# Fitting a nanobody to a response regulator receiver protein

The nanobody covers a mostly helical surface of a cyanobacterial response regulator receiver protein, where acidic side chains lie beside a hydrophobic patch. All structures and effects on binding described here come from computation rather than experiment.

Target sequence: MEILVIDYDEYSLLLIDDFLTLNNFQVLTANNARTGLQIAREQQPDLIICELNLPRLSGYEVLRILRSEPSTAGIPFWFLSFEADMATRRRALQQGADGYFTKPINLNELLSAIRDRF

Starting nanobody: QVQLVESGGALVQPGGSLRLSCAASGFTGFRRLLRWYRQAPGKEREWVAGILLVFDYTSYEDSVKGRFTISRDDARNTVYLQMNSLKPEDTAVYYCAAREKPSGYYRSVYEYWGQGTQVTVSS

Numbering is sequential along each chain, without an antibody scheme. Initially, the binder's Arg32 pairs with target Asp18, and its Arg99 with Asp17 and Asp18, while its CDR2 loop covers target Leu15, Phe19 and Leu22. Each nanobody mutant is compared with the template, the best design so far.

## Mutant 1

With leucine 33 to arginine, phenylalanine 55 to isoleucine, arginine 99 to lysine and arginine 107 to asparagine, predicted affinity is lower. No reliable complex emerges. Placing a charge where Leu33 meets target Leu22 may hurt, as may altering Arg99's salt bridges, but neither is tested alone.

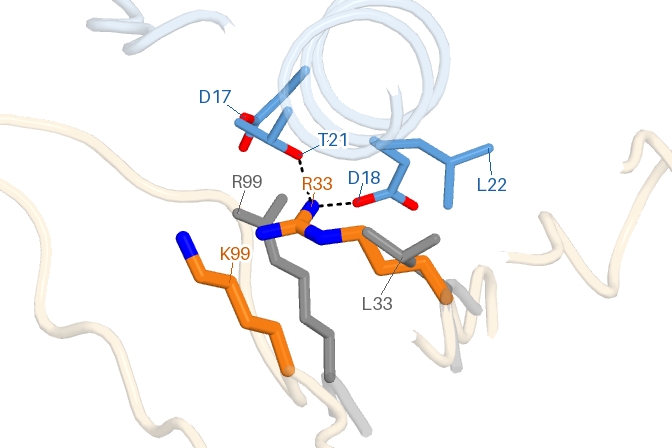
Leucine 33 to arginine and arginine 99 to lysine (old side chains gray, new orange), with target Asp17, Asp18, Thr21 and Leu22 (blue). Dashes in these pictures mark polar contacts in a single prediction; the text follows the consensus of the predictions, so the two can differ.

## Mutant 2

Phenylalanine 55 to histidine, in CDR2, is computed to be strongly favorable. The smaller, more polar ring keeps target Leu15 and adds Leu107. Elsewhere, binder Arg32 gains a salt bridge to target Asp17, and binder Leu33 a backbone hydrogen bond to Asp18, suggesting better seating. This becomes the template.

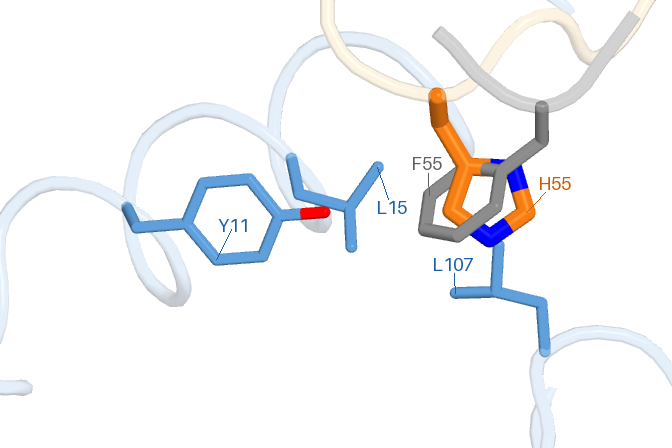
Phenylalanine 55 to histidine, with target Tyr11, Leu15 and Leu107.

## Mutant 3

Lysine 101 to arginine, in CDR3, is predicted to be deleterious. Its salt bridge moves from target Glu10 to Asp17, which binder Arg32 gives up. The arginines may compete, offsetting new hydrogen bonds from CDR2.

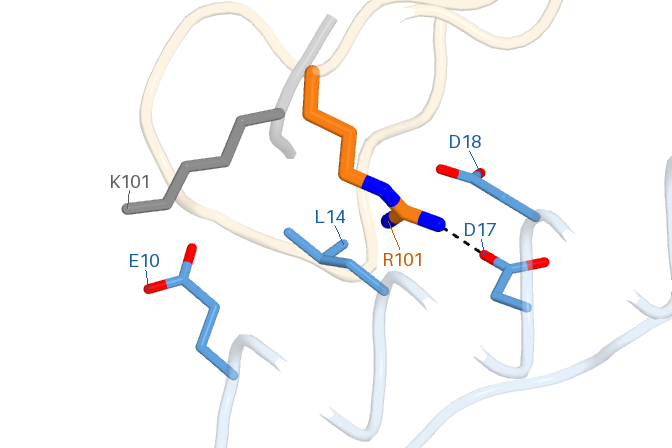
Lysine 101 to arginine, with target Glu10, Leu14, Asp17 and Asp18.

## Mutant 4

Phenylalanine 30 to tyrosine, arginine 32 to asparagine, leucine 52 to tryptophan and valine 54 to phenylalanine together lower predicted affinity. The binder shifts and its Trp52 reaches more hydrophobic surface, but its His55 leaves target Leu15 and position 32 loses its salt bridges. These losses plausibly outweigh the added packing.

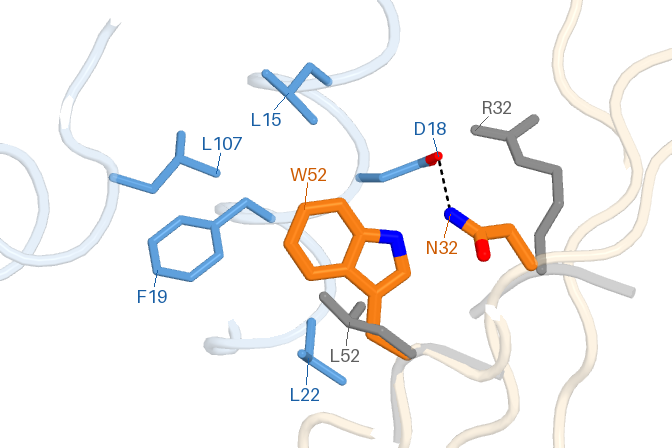
Leucine 52 to tryptophan and arginine 32 to asparagine, with target Leu15, Asp18, Phe19 and Leu22, the old binder overlaid on the new pose.

## Mutant 5

Arginine 32 to threonine, in CDR1, is computed to be unfavorable. A hydrogen bond to target Asp18 replaces salt bridges to both aspartates and packing against Leu14. This acidic patch appears to prefer a long, positive side chain.

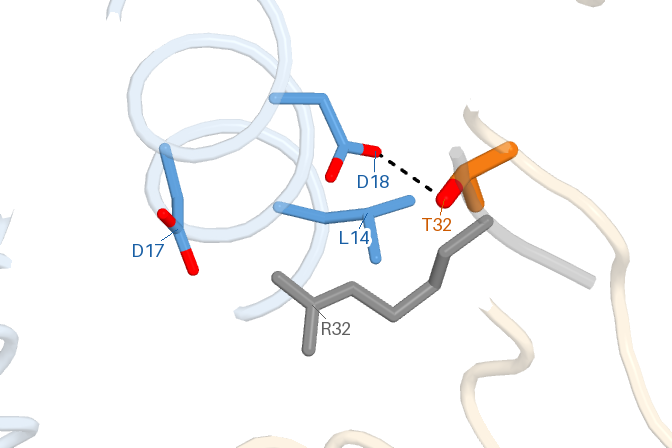
Arginine 32 to threonine, with target Leu14, Asp17 and Asp18.

## Mutant 6

After arginine 35 to lysine, leucine 52 to glycine, tyrosine 57 to methionine and lysine 101 to isoleucine, predicted affinity is much lower. The binder cannot be placed reliably. The template's Leu52 and Tyr57 both cover target Phe19 and Leu22, so lost hydrophobic packing is one possible cause.

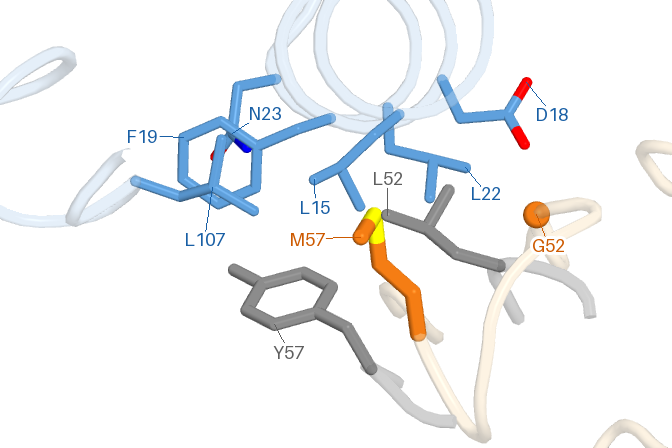
Tyrosine 57 to methionine and leucine 52 to glycine, with target residues including Asp18, Phe19 and Leu22.

## Mutant 7

Serine 59 to methionine, in CDR2, is predicted to be deleterious. Methionine retains target Leu22 and adds Asn23, so the contacts do not explain the loss.

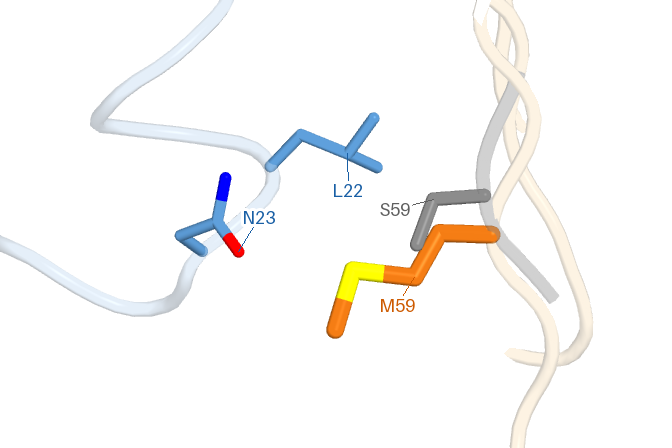
Serine 59 to methionine, with target Leu22 and Asn23.

## Mutant 8

Combining phenylalanine 30 to isoleucine, lysine 101 to arginine, proline 102 to asparagine and tyrosine 106 to leucine is predicted to be beneficial. All four enter the template. In a shifted pose, Arg101 trades target Glu10 for both Asp17 and Asp18. Binder Trp47 gains a hydrogen bond to target Leu22's backbone, and binder Tyr57 one to Asn108. The other edited residues make little contact.

Arg101 alone is computed to be unfavorable, so its value may depend on the accompanying edits; none can be credited individually.

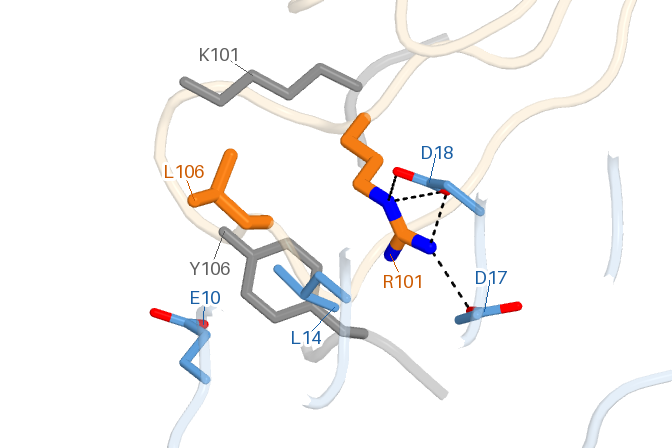
Tyrosine 106 to leucine and lysine 101 to arginine, with target Glu10, Leu14, Asp17 and Asp18, the old binder overlaid on the new pose.

## Mutant 9

Arginine 35 to phenylalanine, in CDR1, sharply lowers predicted affinity. Arginine rests against target Leu22, whereas the mutant yields no dependable complex. A rigid ring may fit poorly where a flexible chain lies.

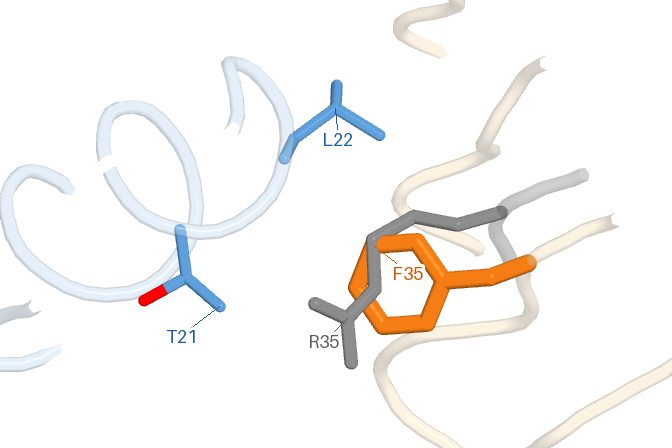
Arginine 35 to phenylalanine, with target Thr21 and Leu22.

## Mutant 10

Leucine 33 to isoleucine, tyrosine 57 to histidine, arginine 101 to serine and arginine 107 to threonine are jointly computed to be unfavorable. Ile33 broadens its packing, but His57 loses target Leu22 and Asn108, and Ser101 forms no salt bridges. Either loss could matter.

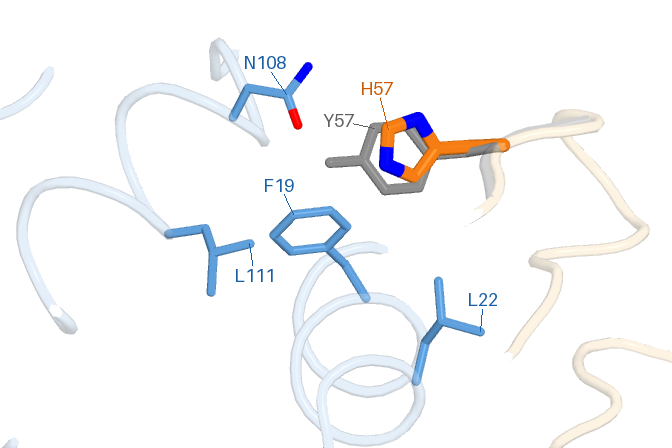
Tyrosine 57 to histidine, with target Phe19, Leu22, Asn108 and Leu111.

## Mutant 11

Arginine 35 to tyrosine is predicted to be strongly deleterious. Tyrosine loses target Leu22 and finds no lasting partner. Even with a polar hydroxyl, an aromatic ring seems unsuitable here.

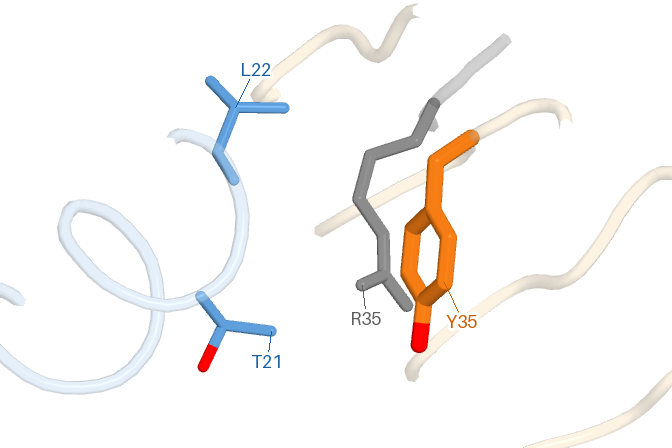
Arginine 35 to tyrosine, with target Thr21 and Leu22.

## Mutant 12

With histidine 55 to leucine, predicted affinity is higher, and the edit joins the template. Both side chains touch target Leu15, but an aliphatic one may match it better. Both are also smaller than the original phenylalanine, suggesting that size matters.

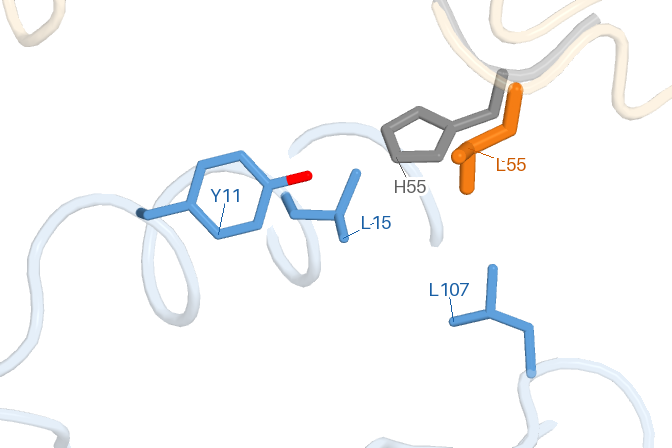
Histidine 55 to leucine, with target Tyr11, Leu15 and Leu107.

## Mutant 13

Valine 54 to leucine, in CDR2, is computed to be highly unfavorable. A glancing contact with target Leu15 disappears, and binder Leu52 trades target Phe19 for Asp18. Valine may help shape the loop, though these changes hardly explain so large an effect.

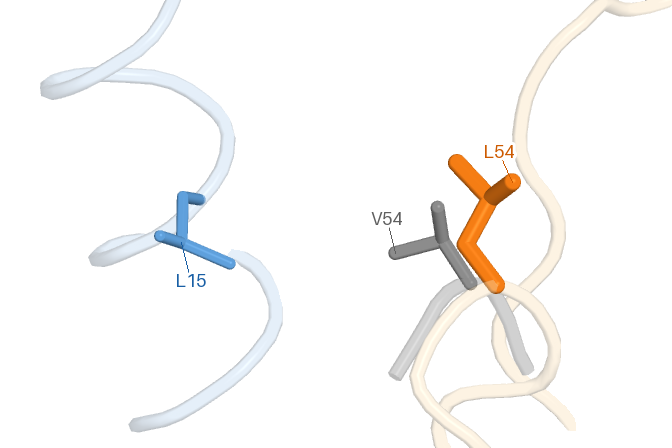
Valine 54 to leucine, with target Leu15.

## Mutant 14

Glycine 50 to leucine, in CDR2, makes predicted affinity much lower. Glycine just grazes target Leu22, and the mutant has no convincing placement. There is probably no room for bulk in the template's orientation.

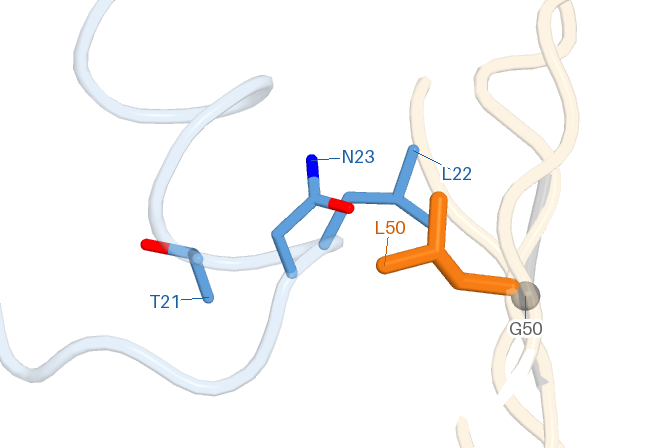
Glycine 50 to leucine, with target Thr21, Leu22 and Asn23, the mutant overlaid on the template's pose.

## Mutant 15

Arginine 32 to leucine, arginine 35 to glutamate, glycine 50 to phenylalanine and leucine 55 to phenylalanine are together predicted to be deleterious. The binder sits differently, with its Phe50 on target Phe19 and its Phe55 across Tyr11, Leu14, Leu15 and Asp18. This apparently fails to offset losing position 32's salt bridge and position 35's packing.

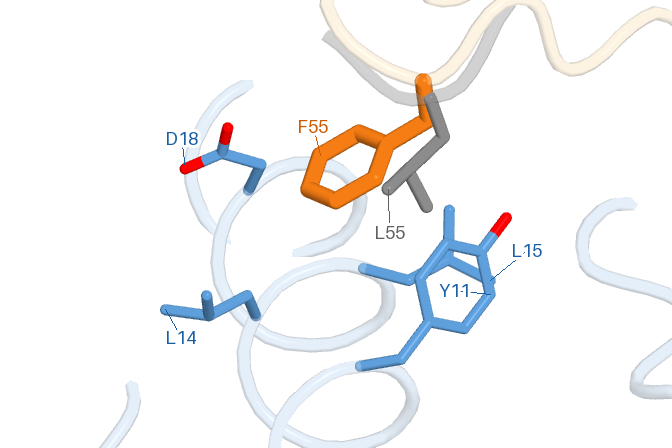
Leucine 55 to phenylalanine, with target Tyr11, Leu14, Leu15 and Asp18, the old binder overlaid on the new pose.

## What the target wants

The best design is mutant 12, with a confidently modelled interface and much higher predicted affinity than the start. It carries Ile30, Leu55, Arg101, Asn102 and Leu106.

Final sequence: QVQLVESGGALVQPGGSLRLSCAASGFTGIRRLLRWYRQAPGKEREWVAGILLVLDYTSYEDSVKGRFTISRDDARNTVYLQMNSLKPEDTAVYYCAARERNSGYLRSVYEYWGQGTQVTVSS

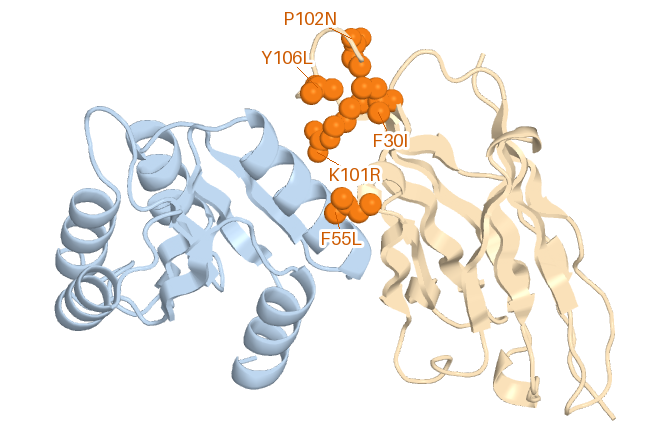
The final complex, with the target pale blue, the binder pale orange and side chains that differ from the start as orange spheres.

The predictions favor binder arginines at 32, 99 and 101 facing the target's Asp17 and Asp18, although Arg101 succeeds only alongside its companion edits. Over target Leu15, Phe19 and Leu22, they favor moderate hydrophobic side chains, represented by binder Leu33, Leu52 and Leu55. The binder's Trp47, Tyr57 and Ser59 add both packing and hydrogen bonds.

They also favor keeping the binder's Arg35, Gly50 and Val54. The changes to avoid are aromatic rings at 35, extra bulk at 50, 54 or 59, phenylalanine at 55, and loss of positive charge opposite the aspartates.